User: An isoleucine on one of the target's helices lies beneath several binder side chains. What does the surface around it want from a nanobody?

The target is an NYN domain-containing protein from Enorma: MMSRKASSRNGYVAGHVGRKLFLVDIENYCGKPVLTEEDVAFVKEDLSKTCGVSENDLVVIGTSHSSNLICSGIGWPGARQVIMFGHDGADKALIDAVAEYRIETFAEVILISGDGIFSGVVEVIRCSGVSVTVSSLARSLSRSLASVATRVHIVARPAL

The starting nanobody is: QVQLVESGGGLVQAGGSLRLSCAASGSTFSRMVLGWYRQAPGKQRDFLAVIDIEGITDYADSVKGRFTISRDNAKNTAYLQMNSLKVEDTAVYYCAAALIGRDIKYYWGQGTQVTVSS

A model of the two together, with the target as the first chain:
């Protein structure tokens, strides 16, 4: 047992050993501003295979466009959907959502985005003692985000 | 609990027009993003149009210029005006909603059949 102070609070995550928190900027991952239900289904399958999304993991999907909110909710009904409209809305919605979770209860955080706006929240998560893997298309990955991530995975497929 | 009920479907000649309605129950309509979708037999469900809580709209390219989404918050109703209908527009048409909040809730209507005959 590894704990911040060897307290009973650290033991409460034992039933979800390896439970992950996925923060998914689905518009960034697809590389296009408006998605279809088929795009969302593809991303769900792709992340399940490449990042090991399991039934016990928590998936939070951020969007900034109204049709993406609906299509993402329909295409991935087990995921939590968050939205903020406007520039960087998906990023901001995901950052706000992180504050709602007890991050120390997760084995790992997987950030599906390369956007440098996430650098600050990644540092905060890592200060909690939780590793952060950033998964991104190569051309979308900022240097600032790469420098603060625990691991970086470059996605080899082209944008959808 | 919100329910969405579509109406206005039916049989129409090619080149004709039809107006679909999506009535929402309850008092939360003004916080909903509304969308219209359709599904023809054996095909995937297609996005058609969306309208957000501020009234900003977007459309699939396939219907742009022919279809218009609108909303009337006083009547808790969204609309899809469909003009210049083609045989390939034949499908079941669905209204969908996302209720904006800390957790977003999703609702579908039961669908209404639109059949365009040549």
């Amino acid at each position: 047992m590894m704990s911040r102070k060897a307290s009973s609070r650290n033991g409460y995550v034992a039933g979800h050993v390896g439970r992950k928190l996925f923060l998914v900027d689905i518009e960034n991952y697809c590389g296009k501003p408006v998605l279809t239900e088929e795009d969302v289904a593809f991303v769900k399958e792709d992340l399940s295979k490449t990042c090991g999304v399991s039934e016990n993991d928590l998936v939070v999907i951020g969007t900034s466009h109204s049709s993406n909110l609906i299509c993402s909710g329909i295409g991935w009904p087990g995921a939590r959907q968050v939205i903020m409209f406007g520039h960087d809305g998906a990023d901001k919605a995901l950052i706000d959502a992180v504050a709602e979770y007890r991050i120390e209860t997760f084995a790992e955080v997987i950030l599906i985005s390369g956007d440098g706006i996430f650098s600050g929240v990644v540092e905060v998560i890592r200060c909690s003692g939780v590793s952060v893997t950033v998964s991104s298309l190569a051309r979308s990955l900022s240097r600032s985000l790469a420098s603060v991530a625990t691991r970086v995975h470059i996605v080899a497929r082209p944008a959808l | 609990q919100v329910q969405l009920v579509e109406s206005g479907g039916g049989l129409v000649q090619a080149g004709g027009s039809l107006r679909l309605s999506c009535a929402a129950s309850g008092s939360t309509f003004s916080r909903m993003v509304l969308g219209w979708y359709r599904q023809a037999p054996g095909k995937q469900r297609d996005f058609l149009a969306v309208i957000d809580i501020e009234g900003i709209t977007d459309y699939a390219d396939s219907v742009k210029g022919r279809f218009t989404i609108s909303r009337d918050n006083a009547k808790n109703t969204a609309y899809l005006q469909m003009n210049s209908l083609k045989v390939e527009d034949t499908a079941v048409y669905y209204c969908a909603a996302a209720l904006i909040g800390r957790d977003i809730k999703y609702y579908w209507g039961q669908g209404t059949q639109v059949t365009v005959s040549s």

Expert: That residue is the target's Ile70. All structures and binding effects here are computed, not measured. Each trial mutates the nanobody and is compared with the running best. Numbering is sequential along each chain, not an antibody scheme.

User: The first trial changes aspartate 52 to tyrosine in CDR2 and isoleucine 100 to valine in CDR3. Asp52 grazes target Ser66, and Ile100 grazes target Leu69 and Ile83. What happens?

Expert: Predicted affinity decreases sharply. No reliable pose emerges, so contacts cannot explain the loss.

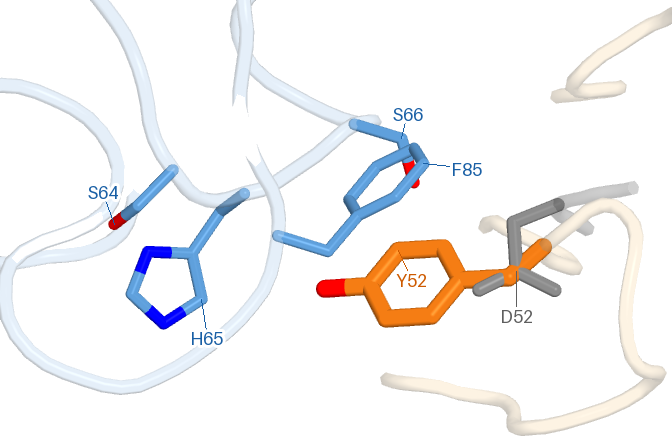
Aspartate 52 to tyrosine near target Ser66 and Phe85, with the old side chain gray, the new orange and target residues blue. Here and below, any dashes link polar atoms that lie close in one sampled model; some don't hold up in repeat predictions, and the text doesn't count them.

User: What about valine 50 to tyrosine, aspartate 58 to asparagine and isoleucine 100 to leucine? In CDR2, Val50 rests on target Ser66 and Ser67, while Asp58 skims target Val34 and His65.

Expert: The combination is predicted to be deleterious. Tyr50 keeps both serines, Asn58 loses His65, and Leu100 also brushes target Phe85. These small differences identify no clear cause.

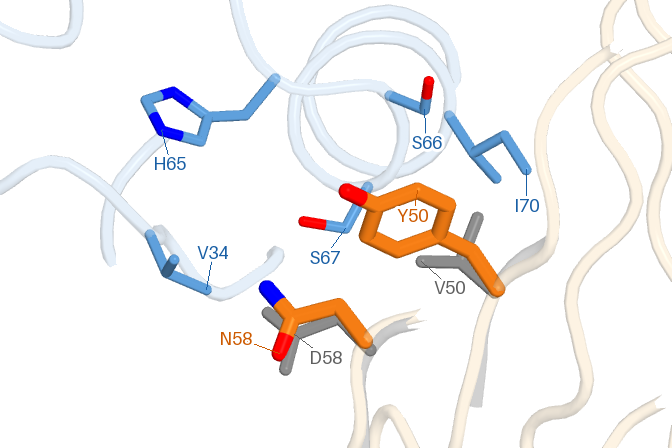
Valine 50 to tyrosine and aspartate 58 to asparagine, with target Val34, Ser66 and Ser67.

User: And valine 50 to aspartate with alanine 98 to arginine? CDR3's Ala98 sits against target Leu69.

Expert: A large predicted loss follows, with no dependable pose. Burying either charge could be costly, since charged groups must shed water.

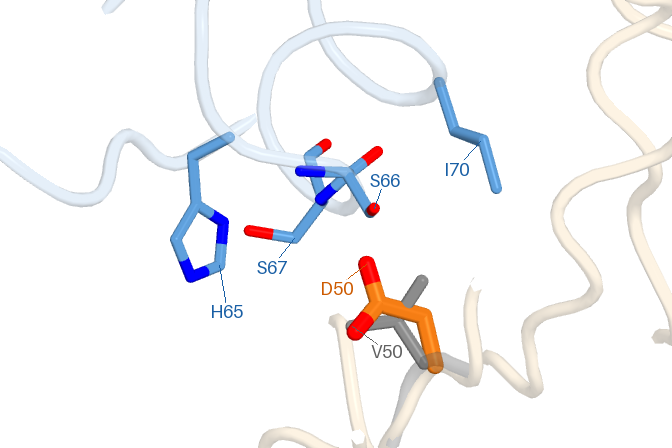
Valine 50 to aspartate, overlaid on the earlier pose near target Ser66 and Ser67.

User: Next come glycine 35 to phenylalanine and isoleucine 100 to phenylalanine. CDR1's Gly35 only just reaches target Ile70.

Expert: These are predicted to destabilize the complex greatly. Phe35 meets target Ser66, Leu69 and Ile70, and Phe100 meets target Leu69, Ile83 and Phe85. However, the binder's Ile104 leaves Leu69, so the rings may disturb existing packing.

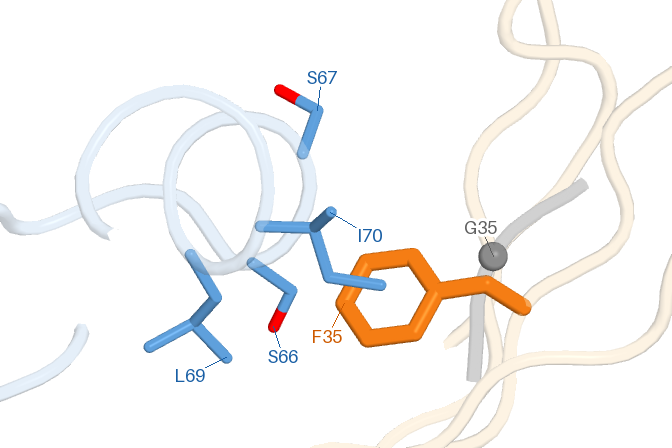
Glycine 35 to phenylalanine beside target Ser66, Leu69 and Ile70.

User: How about aspartate 52 to isoleucine with alanine 96 to serine? CDR3's Ala96 lightly touches target Ile70 and Ile74.

Expert: This variant is predicted to bind far more weakly. Ile52 reaches target Phe85 and Ser96 presses on Ile70. Those contacts don't explain the loss, though a hydroxyl may suit that greasy spot poorly.

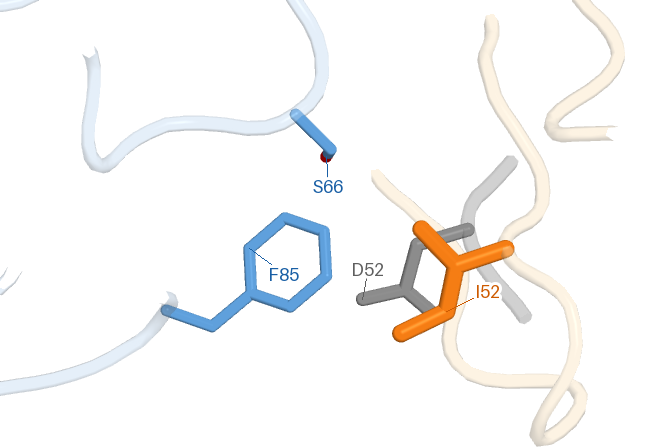
Aspartate 52 to isoleucine, with target Ser66 and Phe85.

User: Valine 33 to serine and valine 50 to phenylalanine? CDR1's Val33 lies against target Ser66 and Ile70.

Expert: Predicted affinity decreases steeply, and the pose is uncertain. Ser33 may give up hydrophobic packing, or Phe50 may crowd the helix.

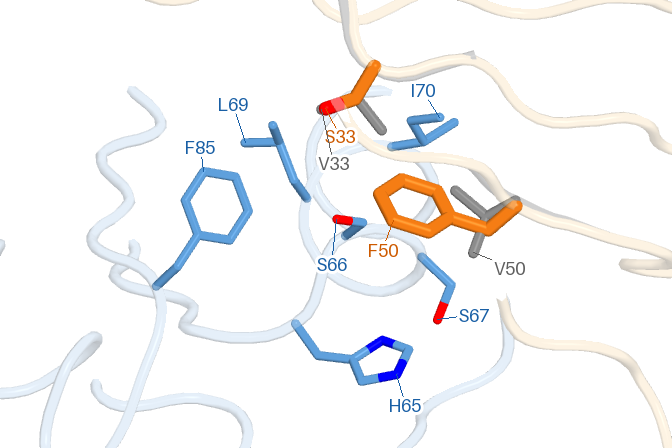
Valine 33 to serine and valine 50 to phenylalanine, overlaid on the earlier pose near target Ser66 and Ile70.

User: Consider aspartate 58 to serine, aspartate 103 to proline and tyrosine 106 to threonine. In CDR3, Asp103 forms a salt bridge with target Arg80. Tyr106 hydrogen-bonds to target Leu69's backbone and contacts that residue, Ile70, Gly73 and Gln81.

Expert: Together they give a predicted gain and become the running best. Pro103 and Thr106 make no steady contact, and Ser58 merely skims target Val34. Elsewhere, the binder's Asp52, Ile53 and Ala96 settle onto target Ser66, Phe85 and Ile70 respectively, while its Phe47 and Val50 lose some packing. The binder may seat better, but no single mutation can be credited.

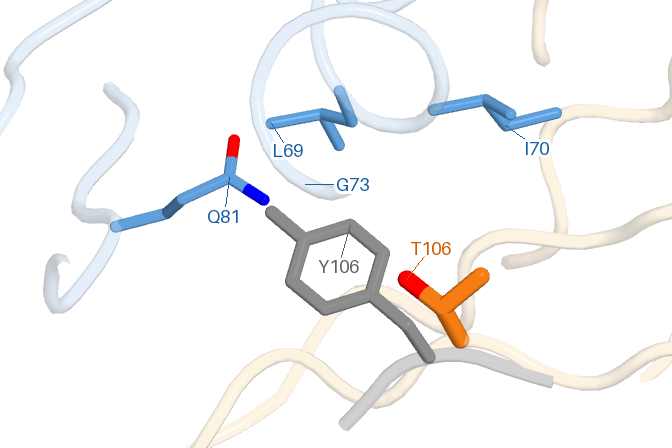
Tyrosine 106 to threonine, with target Leu69, Ile70, Gly73 and Gln81.

User: From there, what of valine 33 to tyrosine and alanine 96 to leucine, both in contact with target Ile70?

Expert: The pair is predicted to be strongly deleterious. No trustworthy pose results; there may be too little room for larger side chains.

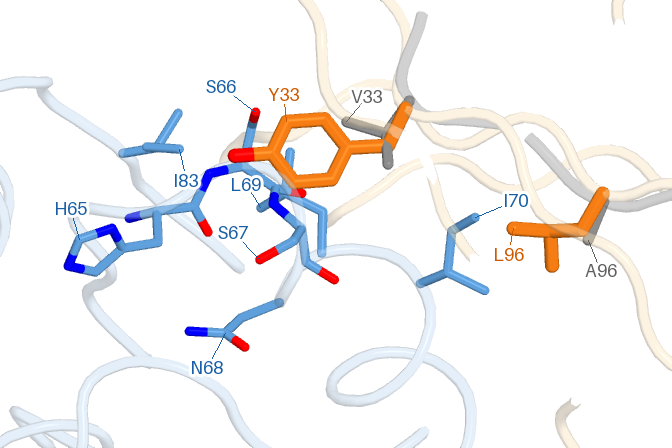
Valine 33 to tyrosine and alanine 96 to leucine, overlaid on the earlier pose around target Ile70.

User: And glycine 35 to leucine, alanine 97 to leucine and isoleucine 104 to leucine? Gly35 and CDR3's Ala97 graze target Ile70, while Ile104 spans target Leu69, Gln81, Val82 and Ile83.

Expert: Much weaker binding is predicted, without a credible pose. Added bulk near Ile70 or altered branching at 104 could be responsible.

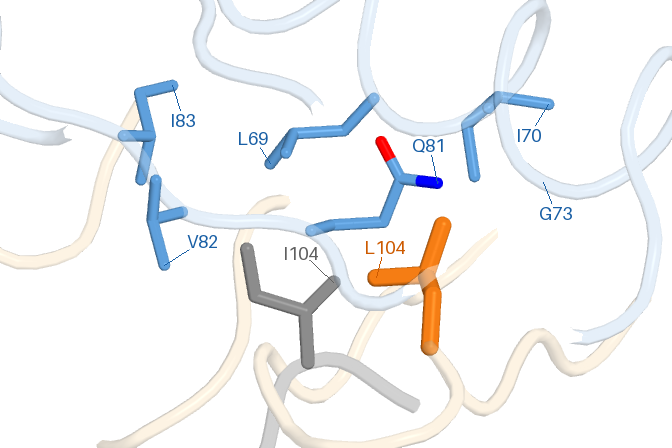
Isoleucine 104 to leucine beside target Leu69, Gln81, Val82 and Ile83.

User: What about serine 58 to threonine and threonine 106 to leucine? Ser58 skims target Val34, and Thr106 has no steady partner.

Expert: Predicted affinity increases, making this the running best. Thr58 now rests on Val34, and Leu106 on target Gly73. An extra methyl plausibly suits the valine, while leucine may cover the helix where glycine lacks a side chain. Either or both could help.

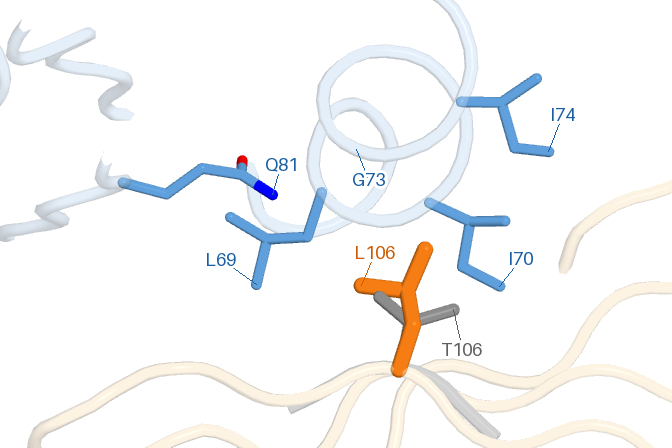
Threonine 106 to leucine near target Ile70, Gly73 and Ile74.

User: Now leucine 34 to valine, isoleucine 100 to tyrosine and isoleucine 104 to valine? CDR1's Leu34 grazes target Ile70, Ile100 now rests on target Leu69, and Ile104 still spans Leu69 and the neighboring strand.

Expert: The predicted loss is large. Val34 still grazes Ile70 and Tyr100 adds target Ile83 and Phe85, but Val104 keeps only target Gln81. Shortening that side chain may sacrifice important packing.

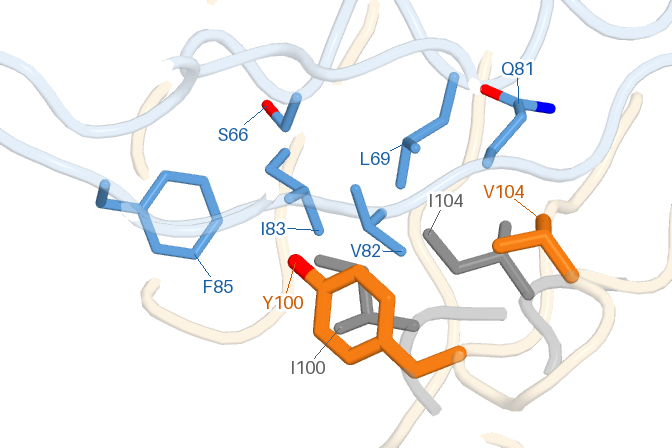
Isoleucine 104 to valine and isoleucine 100 to tyrosine, with target Leu69, Gln81, Ile83 and Phe85.

User: Isoleucine 53 to alanine with alanine 96 to phenylalanine? CDR2's Ile53 leans on target Phe85, and Ala96 on target Ile70.

Expert: They are predicted to destabilize the complex severely. Ala53 loses Phe85. Phe96 keeps Ile70, but the binder's Val33 lifts off it and Asp52 leaves target Ser66 and Ser67, suggesting that the ring may act as a wedge.

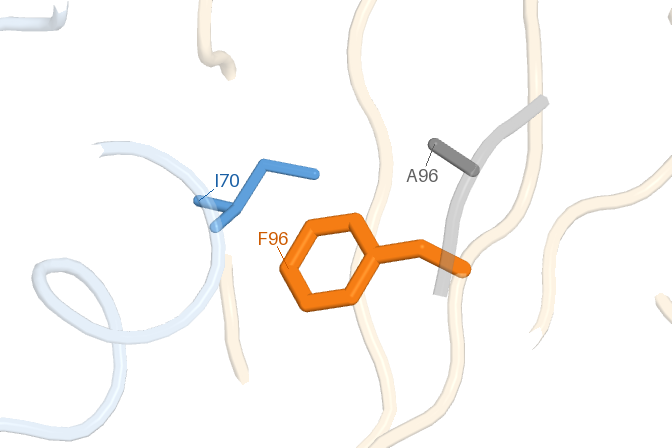
Alanine 96 to phenylalanine beside target Ile70.

User: How do valine 50 to tyrosine, isoleucine 104 to glutamine and leucine 106 to valine fare? Val50 now skims target Ser67 and Ile70, Ile104 bridges helix and strand, and Leu106 covers target Gly73.

Expert: Predicted affinity decreases greatly. The pose shifts, with Tyr50 against Ser67 and Ile70, and Val106 against target Ile70, Gly73 and Ile74. Gln104 only brushes target Gln81, and the binder's Arg102 loses its salt bridges. Polar glutamine may be a poor substitute for a hydrophobic anchor.

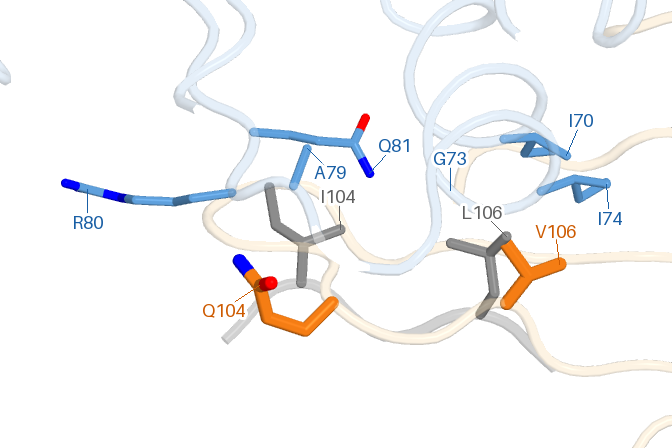
Isoleucine 104 to glutamine and leucine 106 to valine near target Gly73 and Gln81, with the old binder overlaid on the new pose.

User: And alanine 96 to serine with arginine 102 to phenylalanine? Ala96 contacts target Ile70. CDR3's Arg102 pairs with target Asp96 and Glu100, though close to the like-charged target Arg80.

Expert: This is predicted to be highly deleterious. Ser96 keeps Ile70, and Phe102 lies on target Val82 and Glu100 but cannot form salt bridges. Lost charge pairing is a plausible cause, although Ser96 also appeared in an earlier predicted loss.

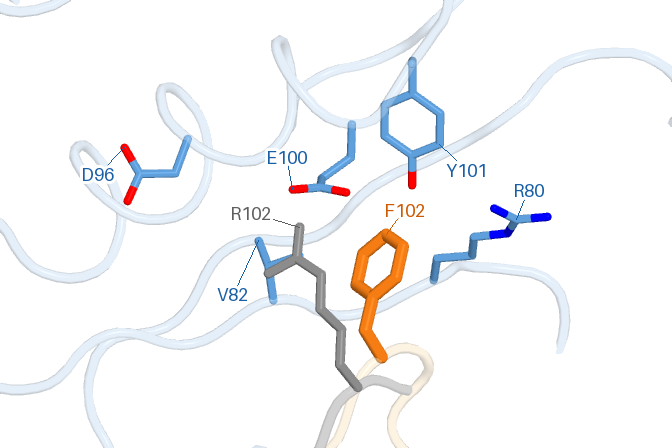
Arginine 102 to phenylalanine, with target Arg80, Val82, Asp96 and Glu100.

User: What about isoleucine 53 to valine and alanine 97 to serine? Ile53 contacts target Phe85, and Ala97 grazes target Ile70.

Expert: The pair is predicted to be neutral, so the running best stays. Val53 keeps Phe85 and adds a backbone hydrogen bond to target Ser66, while Ser97 still grazes Ile70. Both modest changes seem to preserve the fit.

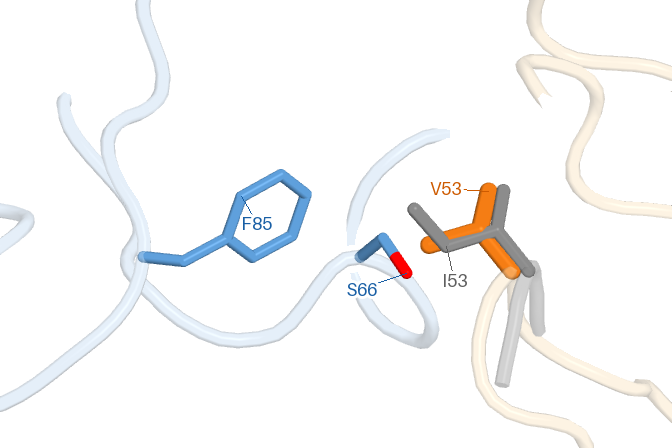
Isoleucine 53 to valine, with target Ser66 and Phe85.

User: Which design is best overall?

Expert: The one carrying aspartate 58 to threonine, aspartate 103 to proline and tyrosine 106 to leucine. It is predicted to bind far more tightly than the start, with a confidently modelled interface.

Its sequence is: QVQLVESGGGLVQAGGSLRLSCAASGSTFSRMVLGWYRQAPGKQRDFLAVIDIEGITTYADSVKGRFTISRDNAKNTAYLQMNSLKVEDTAVYYCAAALIGRPIKLYWGQGTQVTVSS

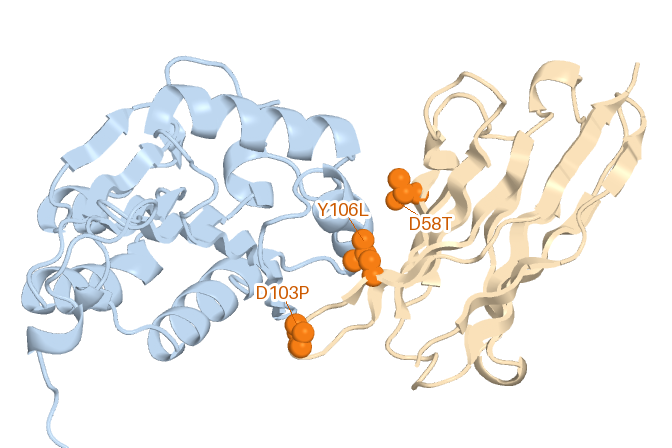
The final complex, target pale blue and binder pale orange, with side chains differing from the start as orange spheres.

User: So what does this target want?

Expert: The predictions favor close, mostly hydrophobic packing along its helix from Ser66 to Ile74. The binder's Val33, Ala96 and Ala98 fit compactly against target Ile70 or Leu69, while framework Tyr37 and Trp108 cover target Ile74. Binder Ile104 links Leu69 to the adjacent strand, with Ile100 also on Leu69.

Around that core, they favor Asp52 by the target's serines, isoleucine or valine at 53 against target Phe85, Thr58 on target Val34, Leu106 over target Gly73, and Arg102 facing target Asp96 and Glu100. The salt bridge to target Arg80 appears dispensable.

Since mutations always come in groups, the cautions are inferences: avoid bulk at binder positions 33, 35, 50 and 96, charge at 50 and 98, and replacing Ile104. Extra contacts alone do not ensure a predicted gain.